Target, a RidA family protein from Alteromonadaceae: MNIIRINPGKRMSDIAIHNHTAYWAEVPEDLSQDIGGQTRELLALAEGTLNQLGVDKRALISATIFVKRRELVDGMNQEWDAWQLDGQVPVRACVIAELVNPDMLVEILFTAAVP

Starting binder: QSLEYKEALAELLKMKKELIEAPKRTKKQVEEVTAYYFYVTTTYADEISPDDYLIVKISLSKVLRLYKKQQ

Computed backbone of the complex, before any changes:
Amino acid sequence: MNIIRINPGKRMSDIAIHNHTAYWAEVPEDLSQDIGGQTRELLALAEGTLNQLGVDKRALISATIFVKRRELVDGMNQEWDAWQLDGQVPVRACVIAELVNPDMLVEILFTAAVP
Amino acid sequence: QSLEYKEALAELLKMKKELIEAPKRTKKQVEEVTAYYFYVTTTYADEISPDDYLIVKISLSKVLRLYKKQQ
């Protein structure tokens, strides 16, 4: 059983890869932004990660979306929907949750197919 | 894979881990690890696996991103 761990640290790896599937979490960096800004930045970082893995957003399998408050969901969805490719959307769950940093409004756990 | 390659790869990964975990990175340190990355990937091109290459590529990218955020 071979698991590739990219940038493993004390508590987590940046990316884990097993059976042609990559697993990673994305968080926004500039937490002063509103939900639209934080989501847009998060998705740009995710696209960067996909490109480093040699794929693009068509390879997304799943996204588990954590949003801090219910009223933020529409703003997150506005950016998510603008980002998606027709007919190639991943499995998705969206959950209301308190995030570790109180200024963080969104975090997404992704999986994607890799070569 | 030769012992020489395994030692070079391990040294490269150690250099990157130290820079990722450091509070600050200097321009000289980033230049040194970038040069060593090209040395390893060029010198051992016949030995480096796709998995090893992916690991070292993404690890260098993180060092570069952290350095850019300092600027």

Nothing here was measured: all structures and effects on binding are computed predictions.

Q: With the starting binder as the reference, would L54E be expected to raise or lower binding?

A: Lower it, most likely. The binder's L54, in helix 3, rests against the target's I6 and L53, and the mutant has no reliable modelled pose. A charged carboxylate probably suits these hydrophobic neighbours poorly. The reference stays.

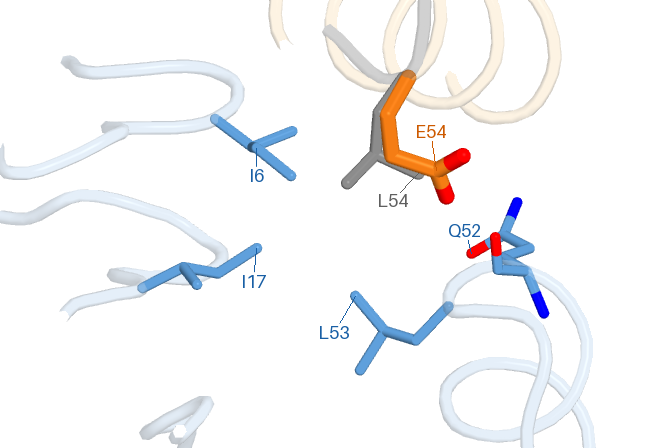
L54E overlaid on the reference pose near I6, I17, Q52 and L53, with the old side chain gray, the new one orange and target residues blue. These views use one predicted model apiece and draw its polar contacts as dashes; the description keeps to bonds found in a majority of the models.

Q: Is S59A/S61N/R65H predicted to raise binding?

A: It is, and this mutant becomes the reference. In helix 3, A59 gives up serine's hydrogen bond to the target's N7. N61 keeps a hydrogen bond to the target's Q52 and adds packing there. Where R65 only grazed the target's E29 and L45, H65 lies against E29 and hydrogen-bonds to it. These closer polar contacts may outweigh the lost bond, though no substitution is tested alone.

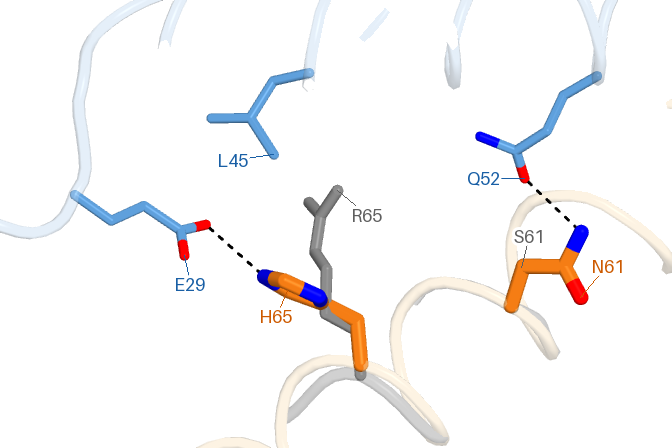
R65H and S61N with the target's E29, L45 and Q52.

Q: What happens to predicted binding when the binder carries F38N/I58M?

A: It probably improves, and both substitutions are kept. Position 38, in helix 2, has no lasting target contact before or after. M58 retains isoleucine's contacts with the target's I6 and Q52 and also reaches I15, while the binder's K62 settles against N7. Flexible methionine may fit this largely hydrophobic patch better, but F38N could contribute indirectly.

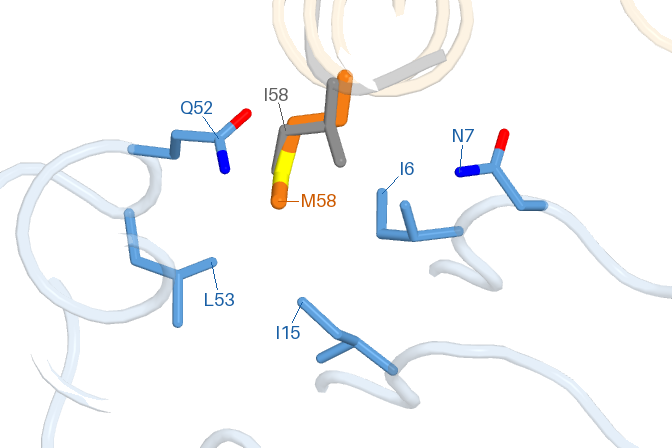
I58M among the target's I6, N7, I15, Q52 and L53.

Q: Relative to the reference, would K17R/M58Y/N61Y be expected to raise or lower binding?

A: Lower it sharply, most likely, so the reference stands. In helix 1, R17 preserves lysine's hydrogen bond to the target's P8 backbone. Y58 keeps methionine's partners and adds D14, while Y61 lies against the target's G48 and Q52 without asparagine's hydrogen bond. The binder's K57 gains hydrogen bonds to Q52, and K62 leaves N7. Despite the new contacts, the aromatic rings may be too bulky here.

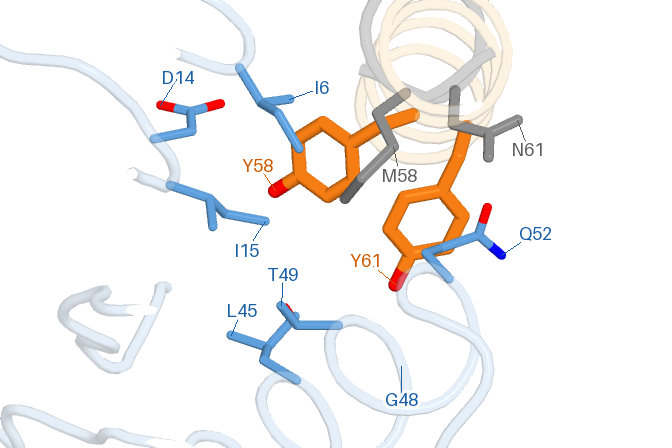
M58Y and N61Y with the target's I6, D14, I15, G48 and Q52.

Q: Is L54V/A59E/K69E predicted to raise binding?

A: No, it is expected to lower it greatly, and is dropped. In the reference, L54 meets the target's I6, A59 brushes N7 and K69 lies against E29. The mutant cannot be placed with confidence. Valine may be too short to cover I6, and E69 could repel the target's E29.

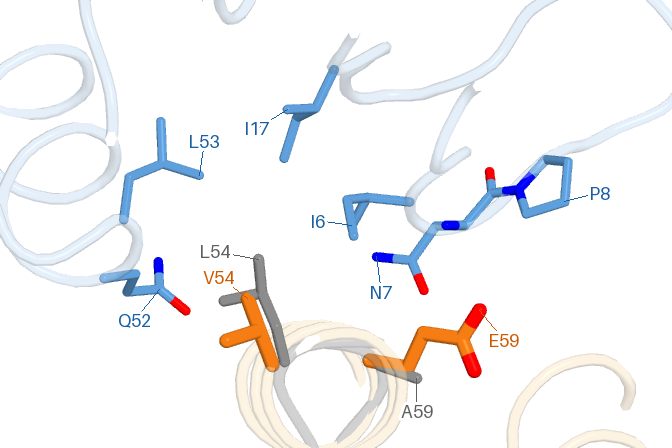
L54V and A59E overlaid on the reference pose near the target's I6, N7, P8 and L53.

Q: What happens to predicted binding with K17M/I55M/H65Q?

A: It probably deteriorates badly, leaving the reference in place. M17 touches the target's N7 instead of hydrogen-bonding to P8, and M55 sits against I4 as isoleucine did. Q65 loses histidine's hydrogen bond and scarcely reaches the target's E29, which the binder's K69 also releases. The loosened hold on E29 is a plausible cause, though not an isolated one.

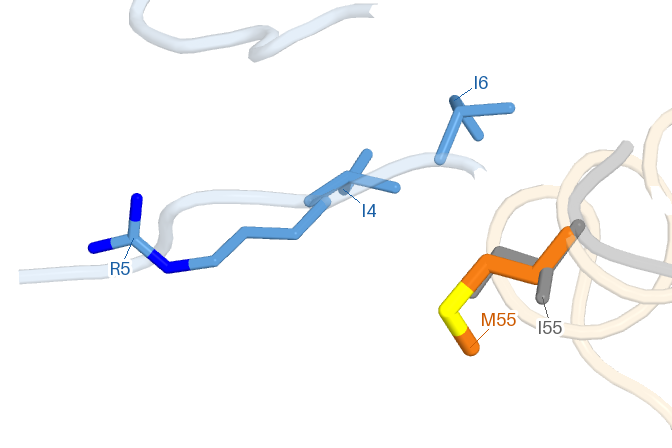
I55M beside the target's I4, R5 and I6.

Q: Would L54R/N61Q be expected to raise or lower binding?

A: Lower it steeply, most likely, and neither substitution is kept. No dependable pose emerges. Arginine puts a charge where leucine covered the target's I6, and glutamine, being longer than asparagine, may misplace the amide that bonded to the target's Q52.

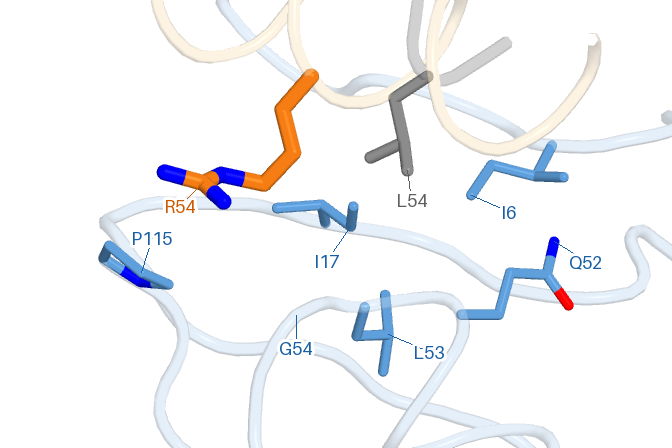
L54R with the target's I6, I17, Q52 and L53.

Q: Is M58L/K62Q predicted to raise binding?

A: No, a large drop is expected, and the reference holds. The mutant's placement is uncertain. K62 lay against the target's N7 and formed a salt bridge with D14, which neutral glutamine cannot do. Branched leucine may also fail to follow methionine between the target's I6, I15 and Q52.

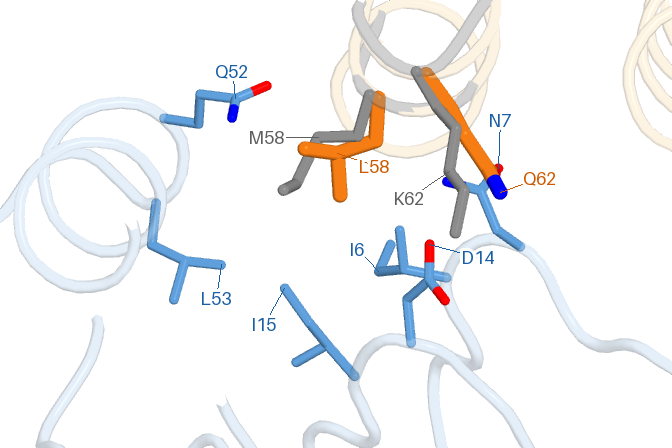
M58L and K62Q overlaid on the reference pose near the target's I6, N7, D14, I15 and Q52.

Q: What happens to predicted binding with K16Q?

A: It probably improves, making this the new reference. Neither lysine nor glutamine at this helix 1 position stays in touch with the target, and the binder's K62 loses its contact with N7. The contacts do not explain the gain.

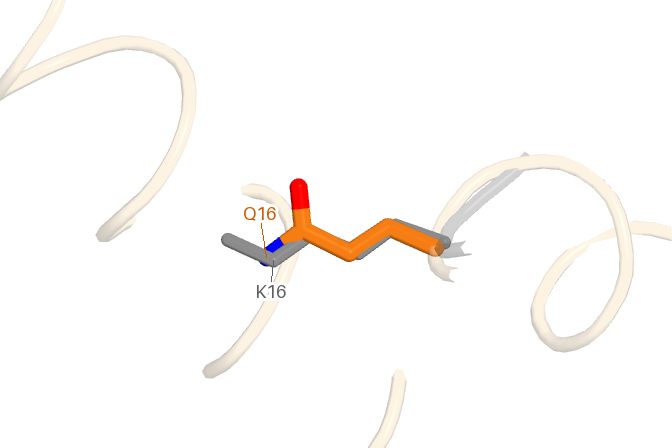
K16Q, with no target residue near enough to draw.

Q: Would K17Q/H65F be expected to raise or lower binding?

A: Lower it greatly, most likely, so it is set aside. Q17 only skims the target's P8, without lysine's hydrogen bond. F65 still lies against the target's E29 but cannot hydrogen-bond to it, and the binder's K69 again lets go. New contacts with N7, from the binder's M58 backbone and K62, apparently do not compensate. Packing alone may not satisfy the acidic E29.

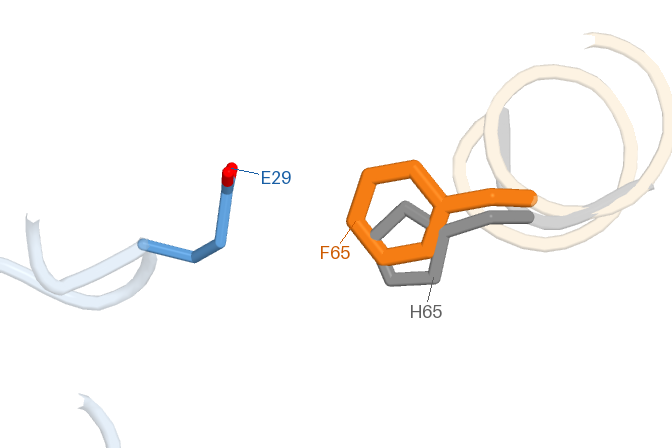
H65F beside the target's E29.

Q: Is K17L predicted to raise binding?

A: No, modelled binding is about flat, and K17 is retained. Leucine trades the hydrogen bond to the target's P8 backbone for packing against N7 and P8, and the binder's I20 also meets N7. That bond therefore seems replaceable, which casts more suspicion on position 65 in the earlier K17M and K17Q mutants.

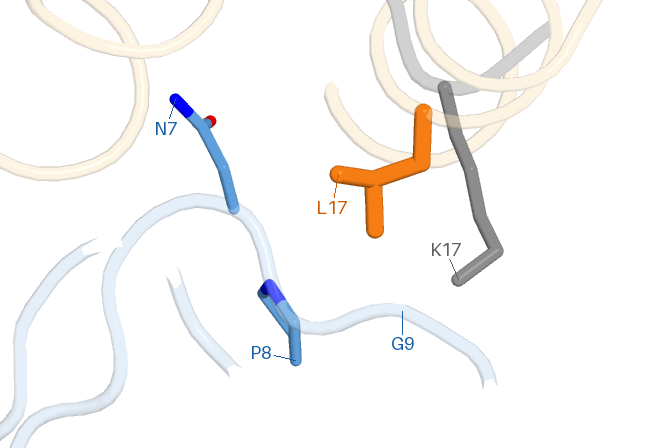
K17L with the target's N7, P8 and G9.

Q: What happens to predicted binding with N61I/H65E?

A: It probably falls a long way, and the reference is unchanged. The mutant finds no convincing pose. Isoleucine cannot supply asparagine's hydrogen bond to the target's Q52, and glutamate replaces the histidine bonded to the target's E29 with a like charge.

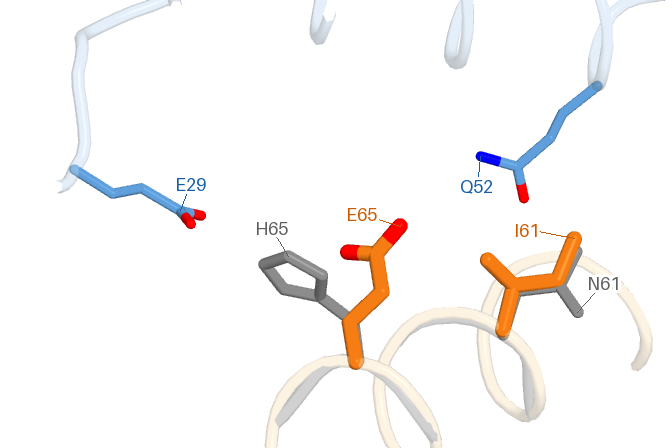
N61I and H65E overlaid on the reference pose near the target's E29 and Q52.

Q: Would L54P/M58I be expected to raise or lower binding?

A: Lower it sharply, most likely, and the mutant is discarded. Its position on the target is unresolved. Proline may distort helix 3 just where leucine met the target's I6. Isoleucine at 58, which reverses the methionine touching I6, I15 and Q52, was tolerated in the starting binder, so proline is the likelier cause.

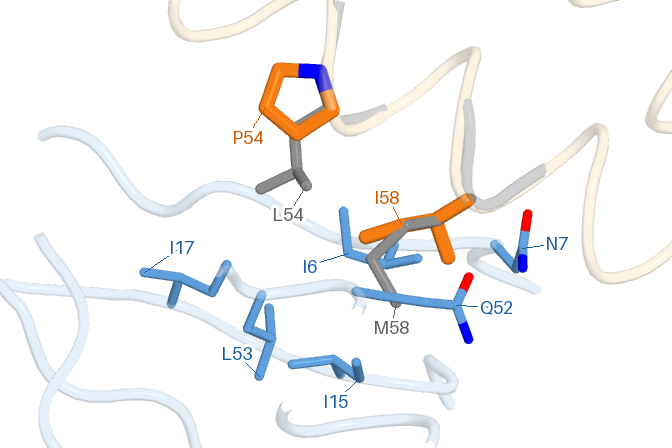
M58I and L54P overlaid on the reference pose near the target's I6, I15, Q52 and L53.

Q: Is A59E/K62P/K69L predicted to raise binding?

A: No, it is expected to weaken it severely, so nothing carries forward. No trustworthy pose is found. The reference's K62 and K69 form salt bridges with the target's D14 and E29, and both charges are removed. Proline may also bend the helix, while E59 adds bulk and charge beside the target's N7.

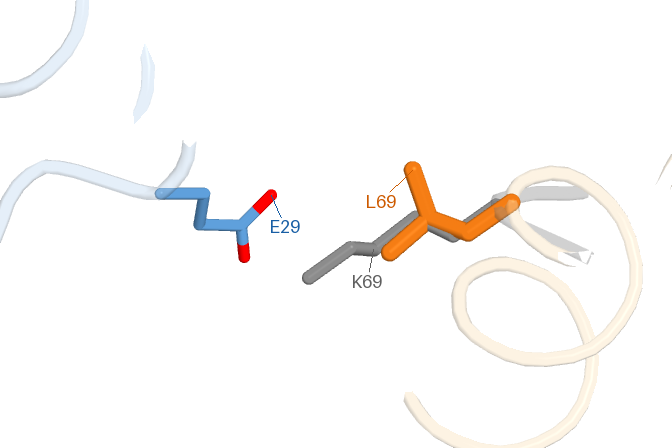
K69L overlaid on the reference pose near the target's E29.

Q: What happens to predicted binding with L54E/A59H/K62S?

A: It probably deteriorates greatly, again without a clear pose, and the reference remains. L54E, already unfavorable alone, takes leucine away from the target's I6. Serine cannot keep the salt bridge to D14, and histidine may crowd the target's N7, which alanine only brushed.

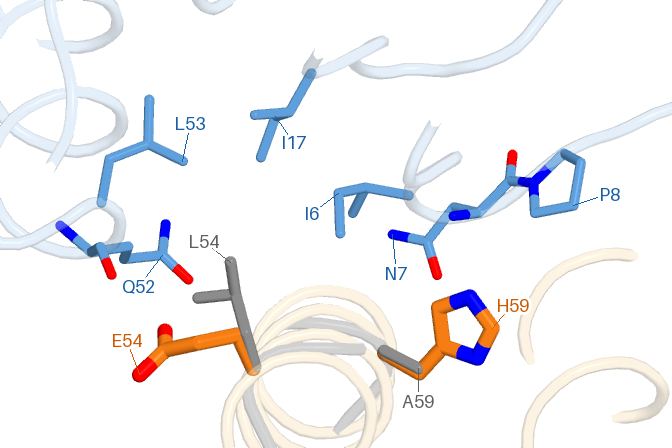
L54E and A59H overlaid on the reference pose near the target's I6, N7, P8 and L53.

Q: Would L54M/N61F/K69E be expected to raise or lower binding?

A: Lower it steeply, most likely, and it is not adopted. The binder cannot be reliably positioned. Methionine stays hydrophobic where leucine met the target's I6, but F61 cannot hydrogen-bond to Q52, and E69 turns the attraction to E29 into likely repulsion. Their separate effects are unknown.

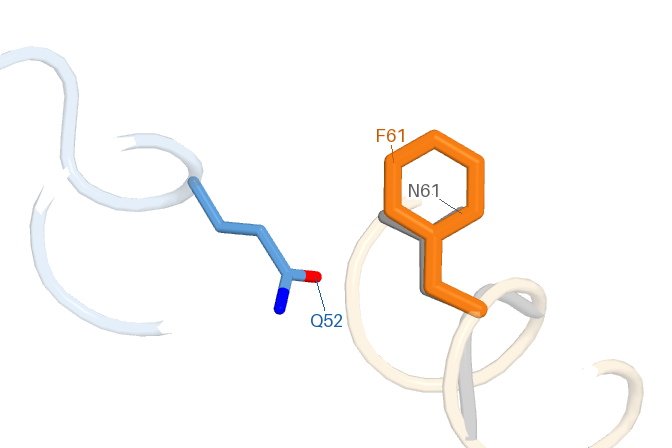
N61F overlaid on the reference pose near the target's Q52.

The best design carries K16Q/F38N/I58M/S59A/S61N/R65H. It has a confidently modelled interface and is predicted to bind far better than the starting binder.

Final binder: QSLEYKEALAELLKMQKELIEAPKRTKKQVEEVTAYYNYVTTTYADEISPDDYLIVKMALNKVLHLYKKQQ

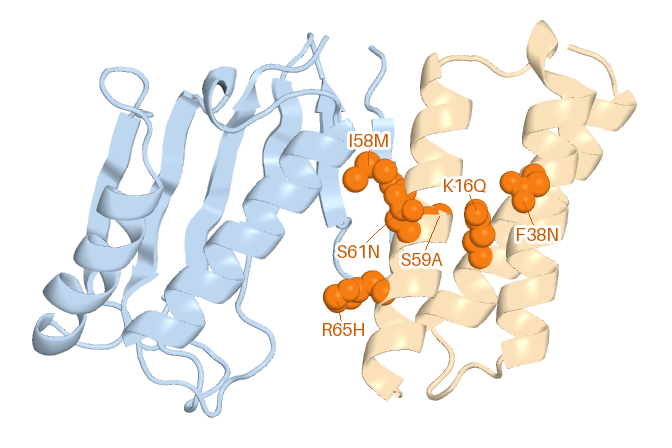
The final complex, with the target pale blue, the binder pale orange and side chains that differ from the start as orange spheres.

Against this target, the predictions favor an interface carried by the binder's helix 3. At one end, D51 and I55 rest on the target's I4, L54 covers I6, and a flexible, hydrophobic M58 spans I6, I15 and Q52. Further along they favor polar partners: N61 hydrogen-bonding to the target's Q52, K62 pairing with D14, and H65 and K69 together holding E29. Position 59 fares well with a small alanine. In helix 1, position 17 accepts either lysine or leucine beside the target's P8.

The predictions disfavor a charge at 54, most clearly glutamate. With less certainty, since these substitutions come in combinations, they also argue against proline in helix 3, aromatic bulk at 58 and 61, acidic residues facing the target's E29, and giving up the hydrogen bonds at 61 and 65 or the positive charges at 62 and 69.